User: Which surface does this binder cover? The target is a Mor transcription activator domain-containing protein from Nostocaceae.

Target sequence: MENSDISEVLPKTLKELNKLIGLDATLSLVERFGGSALYIPKSIKEGHKLSYLAYEHIELLVREFAGTFIYIPLCRAMEKSARNQQIAEKRQSGTIDALAKEFNLSRRYIWHLLKKEKDNNASEVND

Starting binder: SSSSEKEKERMIRETKAAIKILRKAIRKAHRKGKSKKTRKEIRELKRLLRRDLLKLALVLAQD

Computed backbone of the complex, before any changes:
Amino acid sequence: MENSDISEVLPKTLKELNKLIGLDATLSLVERFGGSALYIPKSIKEGHKLSYLAYEHIELLVREFAGTFIYIPLCRAMEKSARNQQIAEKRQSGTIDALAKEFNLSRRYIWHLLKKEKDNNASEVND
Amino acid sequence: SSSSEKEKERMIRETKAAIKILRKAIRKAHRKGKSKKTRKEIRELKRLLRRDLLKLALVLAQD
Repeated sequence: MENSDISEVLPKTLKELNKLIGLDATLSLVERFGGSALYIPKSIKEGHKLSYLAYEHIELLVREFAGTFIYIPLCRAMEKSARNQQIAEKRQSGTIDALAKEFNLSRRYIWHLLKKEKDNNASEVND
Repeated sequence: SSSSEKEKERMIRETKAAIKILRKAIRKAHRKGKSKKTRKEIRELKRLLRRDLLKLALVLAQD
């Protein structure tokens, strides 16, 4: 998987959170609240589900989002992309049947993914 | 280049390496069969893979 591919599928909300509160805090929000709409109150007090965050990150979230909901995505698309890339890489050393068994997908779907990936790679070979 | 750019490059390199290790572990776990224990192992490995893919995307998105 190339660097530009993975960053291009990053949801806008996570790009914004990453810029606002940084990598580790953003990762923790996805891990805890992925798939949920997260209400940001005007103040976050002890016992609130967001109180685990560092004080400076709480202040930034409140300043930016107080009184609103933010949706925290599950990011399943990234796992699907990684799986598809792995299938394409392993085609060089495996059969369609072996790939279908390994990844628990139908042979027809494996063929679909490989045809799509082959079309994307054709320009690289010719260059 | 700056020390910040070198740190970003190091994080990218290390996260990509971790992703490769997790992909290999998932392949190995699938070959063990379909027991309840193995299915739990695969779910946990996929969770870690999702986290490292997200980490990579976030590092790449930093200025």

Advisor: A mostly helical surface, where the binder's second helix meets the target's nonpolar Ile6, Leu10, Leu14, Leu23, Leu27 and Met78, with acidic Glu79 alongside. Its first helix reaches the target's Glu102. All structures and binding outcomes here are predictions, with no experimental measurements behind them.

User: Each step changes the binder and is compared with the reference, the best design so far. How does phenylalanine in place of Leu58 affect recognition of the target?

Advisor: Predicted recognition improves, making this the reference. The ring keeps leucine's contacts with the target's Leu10, Leu14, Asn18 and Leu23 and adds Met78, while Thr26, Leu27 and a backbone hydrogen bond to Asn18 drop away. It may fill this greasy pocket better, but the whole binder also shifts, bringing its Lys16 into a salt bridge with the target's Glu89.

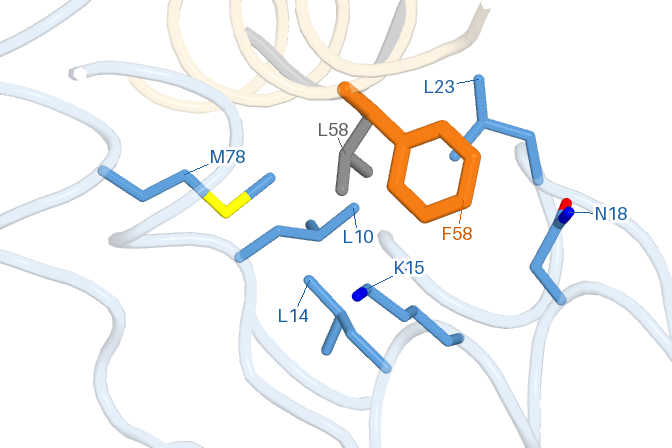
Phenylalanine in place of Leu58 near the target's Leu10, Leu14 and Leu23, with the old binder overlaid on the new pose (old side chain gray, new orange, target residues blue). These views use one predicted model apiece and draw its polar contacts as dashes; the text goes by what most predictions agree on, which may be fewer bonds.

User: Classify tyrosine in place of Leu54, histidine in place of Phe58, leucine in place of Ala61 and tyrosine in place of Asp63: enhancing, neutral or detrimental?

Advisor: Strongly detrimental in the prediction, with no reliable placement of the binder. In the reference, Leu54 touches the target's Cys75, Met78 and Glu79. Tyrosine might crowd that spot and polar histidine might suit Phe58's pocket poorly, but neither is tested alone.

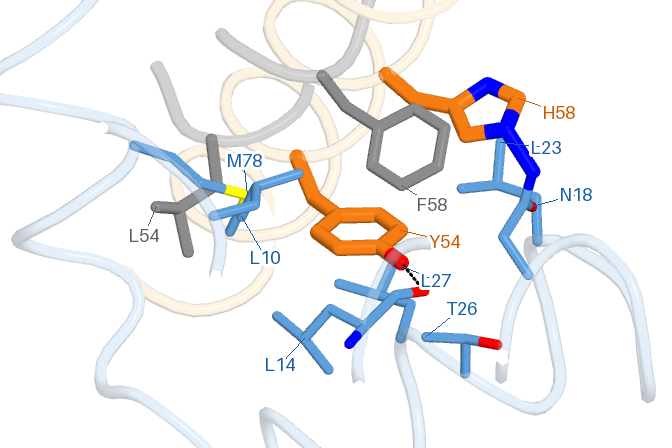
Tyrosine in place of Leu54 and histidine in place of Phe58, near the target's Leu23, Leu27 and Met78.

User: Tell me plainly: do isoleucine in place of Lys20, histidine in place of Leu53 and glutamine in place of Leu60 help or harm?

Advisor: They harm predicted binding greatly. Leu53 lies against the target's Glu79, Ala82 and Arg83, whereas histidine retains only Arg83. Gln60 loses the target's Ile6. The lost packing apparently outweighs new salt bridges elsewhere and the removal of Lys20's positive charge beside the target's Lys90.

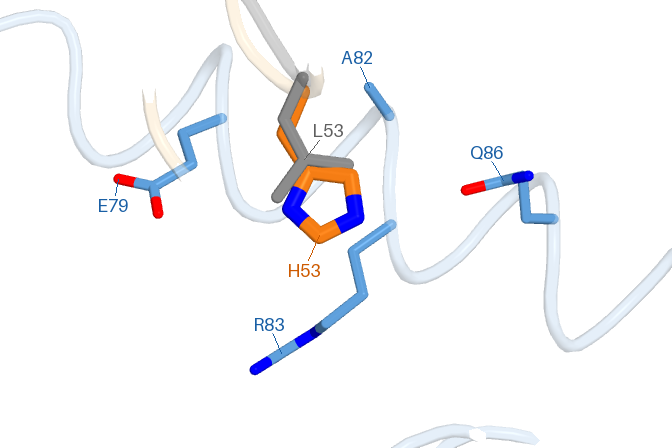
Histidine in place of Leu53, beside the target's Glu79, Ala82 and Arg83.

User: Tighter or looser with alanine in place of Arg23, valine in place of Ala57, serine in place of Phe58 and methionine in place of Ala61?

Advisor: Much looser, computationally, and the binding position becomes uncertain. Serine probably leaves Phe58's pocket unfilled, and alanine has little to replace Arg23's contacts with the target's Glu102 and Phe103. The individual effects can't be separated.

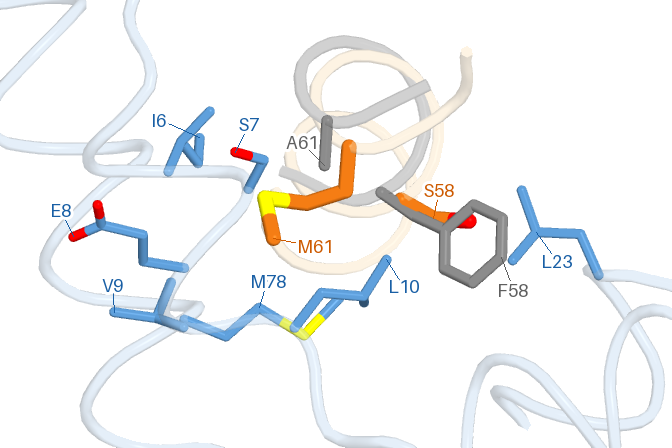
Serine in place of Phe58 and methionine in place of Ala61, overlaid on the reference pose near the target's Ile6, Leu10 and Leu23.

User: Could you help me understand the effect of phenylalanine in place of Leu54?

Advisor: Predicted recognition suffers badly, and no dependable complex emerges. Both side chains are hydrophobic, so shape is the likelier cause: the space by the target's Cys75, Met78 and Glu79 may accept leucine but not a broad, rigid ring.

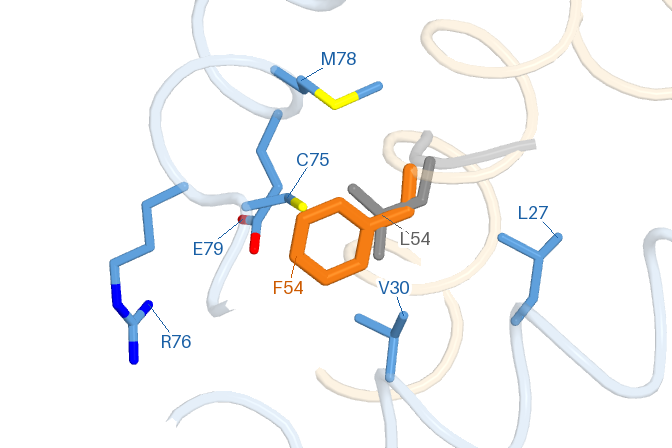
Phenylalanine in place of Leu54, near the target's Cys75, Met78 and Glu79.

User: How would you classify histidine in place of Arg50?

Advisor: Detrimental to computed affinity. Arginine hydrogen-bonds to the target's Leu74 backbone and forms a salt bridge with Glu79. Histidine keeps the backbone bond but offers Glu79 a hydrogen bond instead. Since histidine is mostly uncharged, the lost charge pairing plausibly explains the decline.

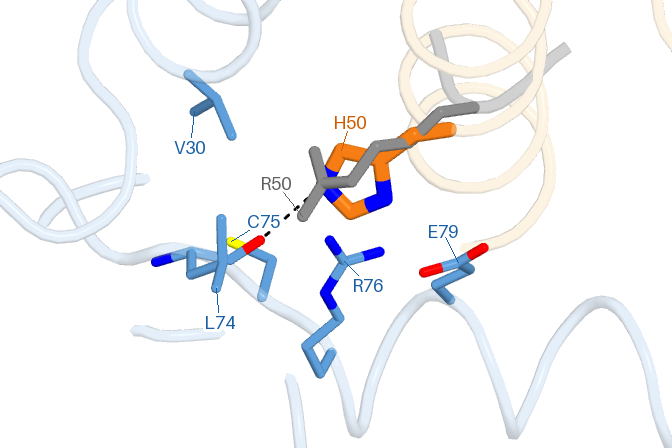
Histidine in place of Arg50, beside the target's Leu74 and Glu79.

User: Do methionine in place of Arg27, methionine in place of Leu54, glutamine in place of Ala57 and asparagine in place of Asp63 help or harm?

Advisor: They do severe harm in the model, which cannot settle on a placement. Methionine's side chain cannot supply Arg27's hydrogen bond to the target's Glu102 backbone, and glutamine puts a longer, polar group where Ala57 meets the target's Ile6 and Met78. Either could contribute, as could disturbing Leu54.

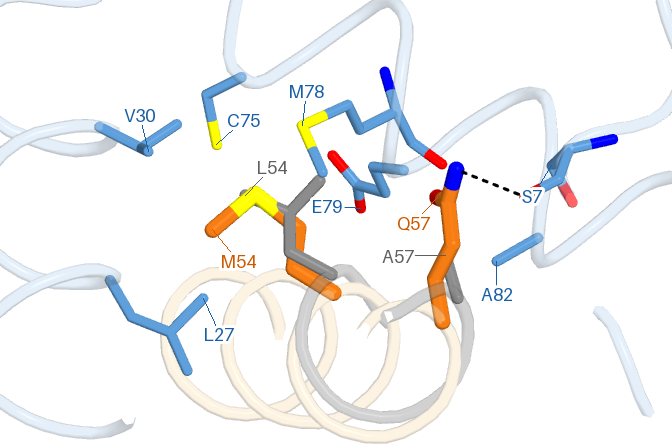
Methionine in place of Leu54 and glutamine in place of Ala57, near the target's Cys75, Met78 and Ala82.

User: Is binding tighter or looser after glutamine in place of Arg47, aspartate in place of Arg51 and tryptophan in place of Leu56?

Advisor: Far looser, as predicted, with no convincing complex. Glutamine cannot keep Arg47's salt bridge to the target's Glu31, and aspartate may repel that same acid. Tryptophan also adds bulk where Leu56 rests on the target's Ala82 and Gln86.

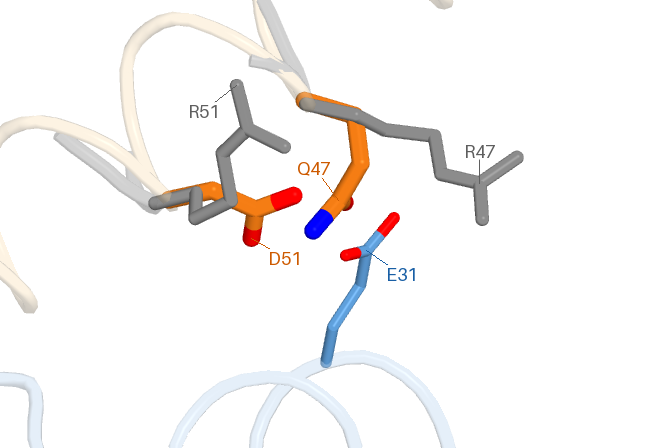
Aspartate in place of Arg51 and glutamine in place of Arg47, overlaid on the reference pose near the target's Glu31.

User: What happens to recognition with isoleucine in place of Arg23, isoleucine in place of Leu53, glutamate in place of Leu54 and asparagine in place of Ala61?

Advisor: It is expected to suffer heavily, and the binder's position is unresolved. One suspect is Glu54, which would bring a negative charge into Leu54's largely nonpolar site, next to the target's Glu79. The other changes could share the blame.

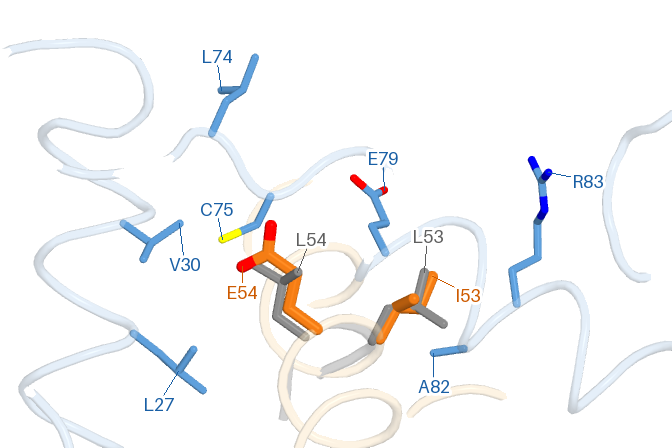
Glutamate in place of Leu54 and isoleucine in place of Leu53, overlaid on the reference pose near the target's Cys75, Glu79 and Arg83.

User: Is arginine in place of Ala57 enhancing, neutral or detrimental?

Advisor: Highly detrimental by prediction, leaving no trustworthy arrangement. Alanine's methyl group sits against the target's Ile6 and Met78. A long, charged side chain probably cannot fit there without pushing the helix away.

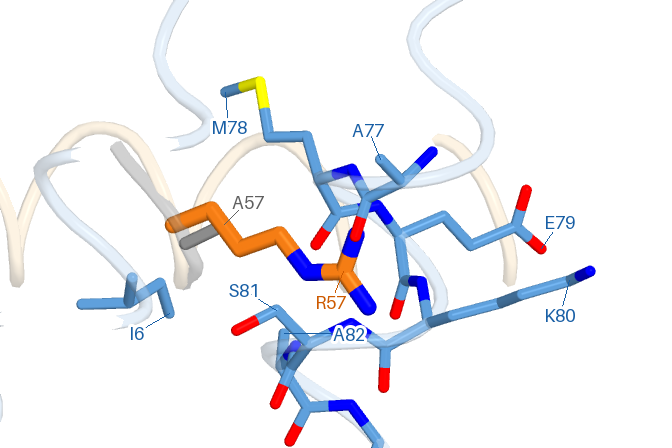
Arginine in place of Ala57, overlaid on the reference pose near the target's Ile6 and Met78.

User: Help or harm from asparagine in place of Lys55, serine in place of Phe58 and serine in place of Ala61?

Advisor: Considerable predicted harm, and the docking becomes unreliable. Lys55 lies along the target's Leu23 and Leu27, presumably using its hydrocarbon stem, while Ala61 touches the target's Ile6, Ser7 and Leu10. Together with Phe58, these give way to short polar groups that would cover the nonpolar patch poorly.

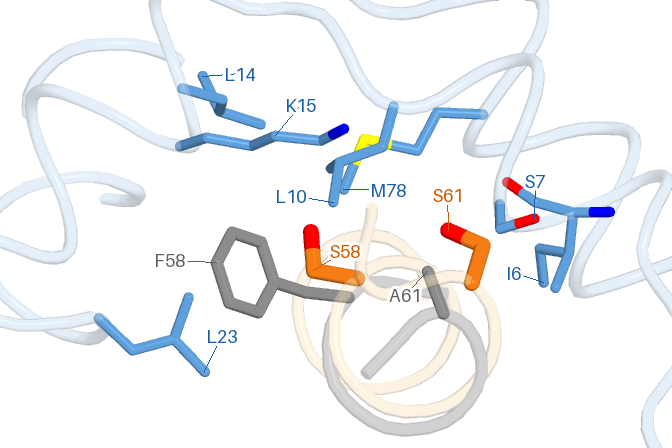
Serines in place of Phe58 and Ala61, overlaid on the reference pose near the target's Ile6, Leu10 and Leu14.

User: Tighter or looser after tyrosine in place of Leu54, arginine in place of Lys55 and serine in place of Leu60?

Advisor: Modelled binding is much looser, without a clear placement. Arginine preserves Lys55's charge, while serine shortens a side chain touching the target's Ile6. Crowding by Tyr54 would agree with the phenylalanine result there, though this step doesn't isolate it.

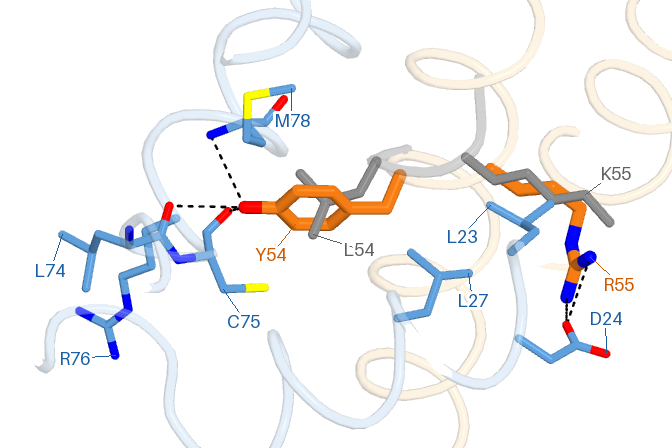
Tyrosine in place of Leu54 and arginine in place of Lys55, near the target's Leu23, Leu27 and Cys75.

User: How does lysine in place of Leu60 affect recognition?

Advisor: Predicted recognition looks essentially the same, so the reference keeps leucine. Lysine trades contact with the target's Ile6 for a salt bridge to its Glu89, and the binder's Ala61 also loses Ile6. Gain and loss seem to cancel.

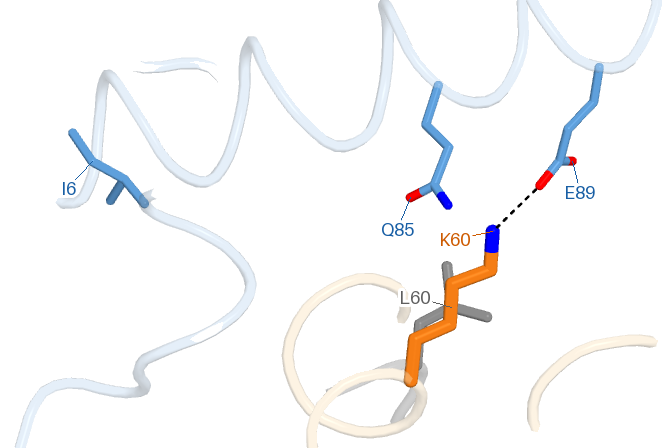
Lysine in place of Leu60, with the target's Ile6, Gln85 and Glu89.

User: Classify arginine in place of Lys20, glutamate in place of Arg23, and prolines in place of Arg47 and Lys55.

Advisor: Severely detrimental in the calculation, which finds no secure pose. Prolines tend to break helices, and these also remove Arg47's pairing with the target's Glu31 and Lys55's long side chain. Glu23 might additionally repel the target's Glu102.

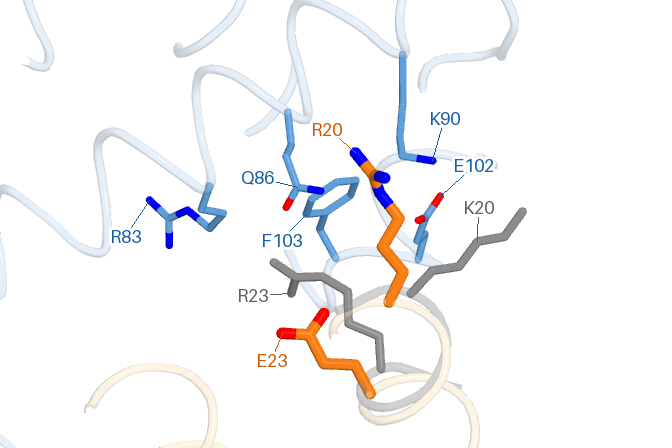
Glutamate in place of Arg23 and arginine in place of Lys20, overlaid on the reference pose near the target's Lys90, Glu102 and Phe103.

User: Plainly, do glutamate in place of Arg27, lysine in place of Arg50, tyrosine in place of Leu54 and phenylalanine in place of Leu60 help?

Advisor: They harm predicted binding badly, leaving the complex in doubt. Lysine keeps Arg50's charge but may not span the target's Leu74 and Glu79. With another ring at position 54 and an acid near the target's Glu102, the cause remains ambiguous.

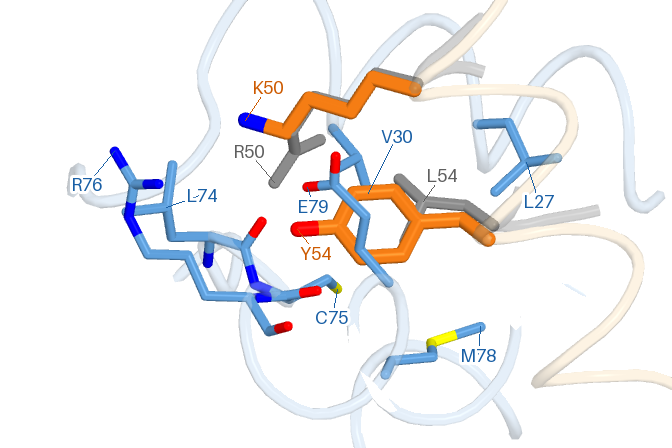
Tyrosine in place of Leu54 and lysine in place of Arg50, overlaid on the reference pose near the target's Leu74, Cys75 and Glu79.

User: Tighter or looser with arginine in place of Lys16, serine in place of Arg47, glutamate in place of Arg51 and valine in place of Leu56?

Advisor: Expected to be far looser, with no credible placement. Arg16 could still pair with the target's Glu89, but Arg47's salt bridge to the target's Glu31 is again removed and an acid added nearby. Valine may also reach less of Leu56's site.

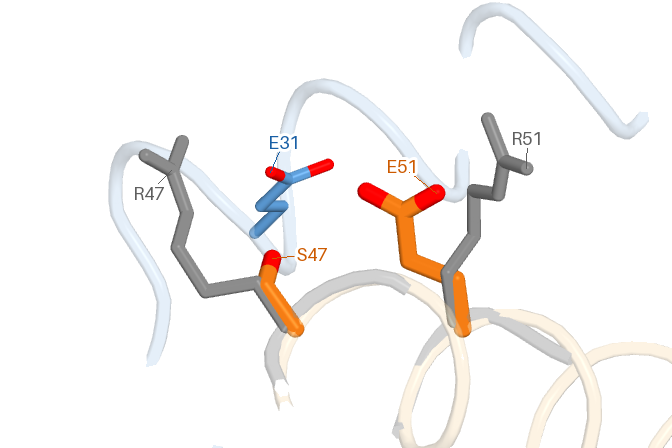
Glutamate in place of Arg51 and serine in place of Arg47, overlaid on the reference pose near the target's Glu31.

User: Help me understand what tyrosine in place of Arg50 does to recognition.

Advisor: It suffers sharply in the prediction, and the binder has no well-defined position. Like histidine, tyrosine lacks arginine's dependable charge for the target's Glu79. Its larger ring may also fit poorly beside the target's Leu74, which could explain the steeper decline.

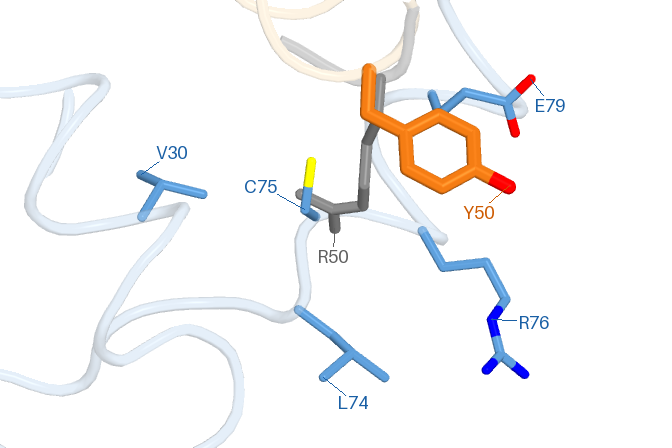
Tyrosine in place of Arg50, near the target's Leu74 and Glu79.

User: Enhancing, neutral or detrimental: proline in place of Ser3, asparagine in place of Arg23 and isoleucine in place of Leu54?

Advisor: Enhancing for predicted affinity, so all three enter the reference. Asn23 keeps the target's Glu102 and Phe103 and adds hydrogen bonds to Asn104. Ile54, the same size as leucine but differently branched, keeps its contacts and adds the target's Leu27. Pro3 has no lasting contact, and Arg27 loses its hydrogen bond. No single change can claim the gain.

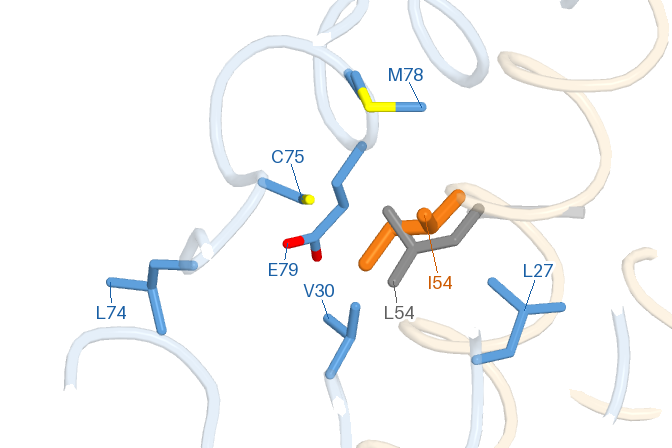
Isoleucine in place of Leu54, near the target's Leu27, Cys75 and Met78.

User: Do threonine in place of Lys20, glutamine in place of His30, alanine in place of Lys40 and leucine in place of Ala61 help or harm?

Advisor: They help predicted binding and are carried forward. Thr20 hydrogen-bonds to the target's Lys90, which lysine would tend to repel. Leu61 keeps the target's Leu10 and swaps Ile6 for Glu8. Gln30 only grazes the target's Asn104, and Ala40 makes no steady contact. The gain belongs to the set, and comes despite Asn23 losing hydrogen bonding to Asn104 and Ile54 losing the target's Met78.

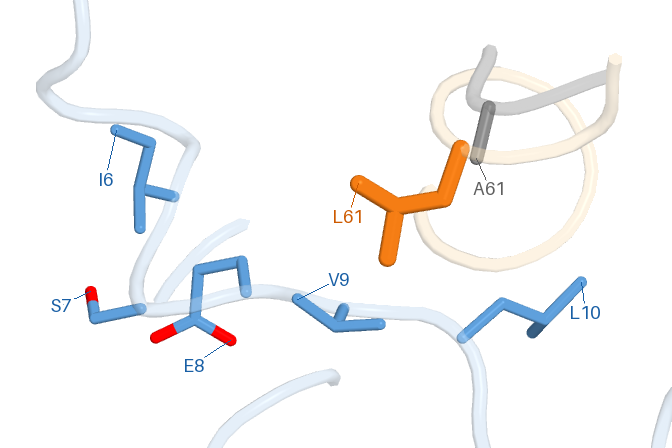
Leucine in place of Ala61, near the target's Ile6, Glu8 and Leu10.

User: Which design is best overall?

Advisor: That one, with far better predicted binding than the start and a confidently modelled interface.

Final binder: SSPSEKEKERMIRETKAAITILNKAIRKAQRKGKSKKTRAEIRELKRLLRRDLIKLAFVLLQD

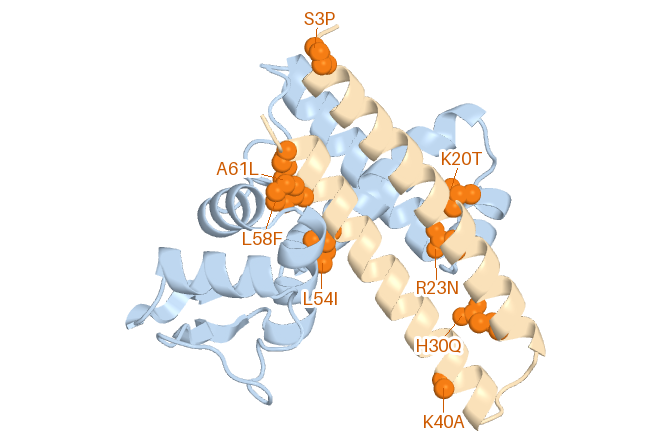
The final complex, with the target pale blue, the binder pale orange and side chains differing from the start as orange spheres.

User: What does this target want from a binder?

Advisor: The predictions favor a helix with closely fitted nonpolar side chains: Phe58 in the target's Leu10, Leu14 and Leu23 pocket, leucine or isoleucine at binder position 54 against the target's Cys75, and small Ala57 against its Met78. The binder's Leu53, Lys55, Leu56 and Leu61 extend that packing.

Around this core they favor positive charges, most clearly Arg50 for the target's Glu79, and probably Arg47 for its Glu31 and Lys16 for its Glu89. Neutral, polar Thr20 and Asn23 appear to suit the target's Lys90 and its Glu102 and Phe103, respectively, while binder position 60 accepts leucine or lysine.

The predictions argue most directly against rings at binder positions 50 and 54 and a large charged side chain at 57. Less certainly, since the changes come in groups, they disfavor polar residues at 58, acids near the target's Glu31 and prolines within the second helix.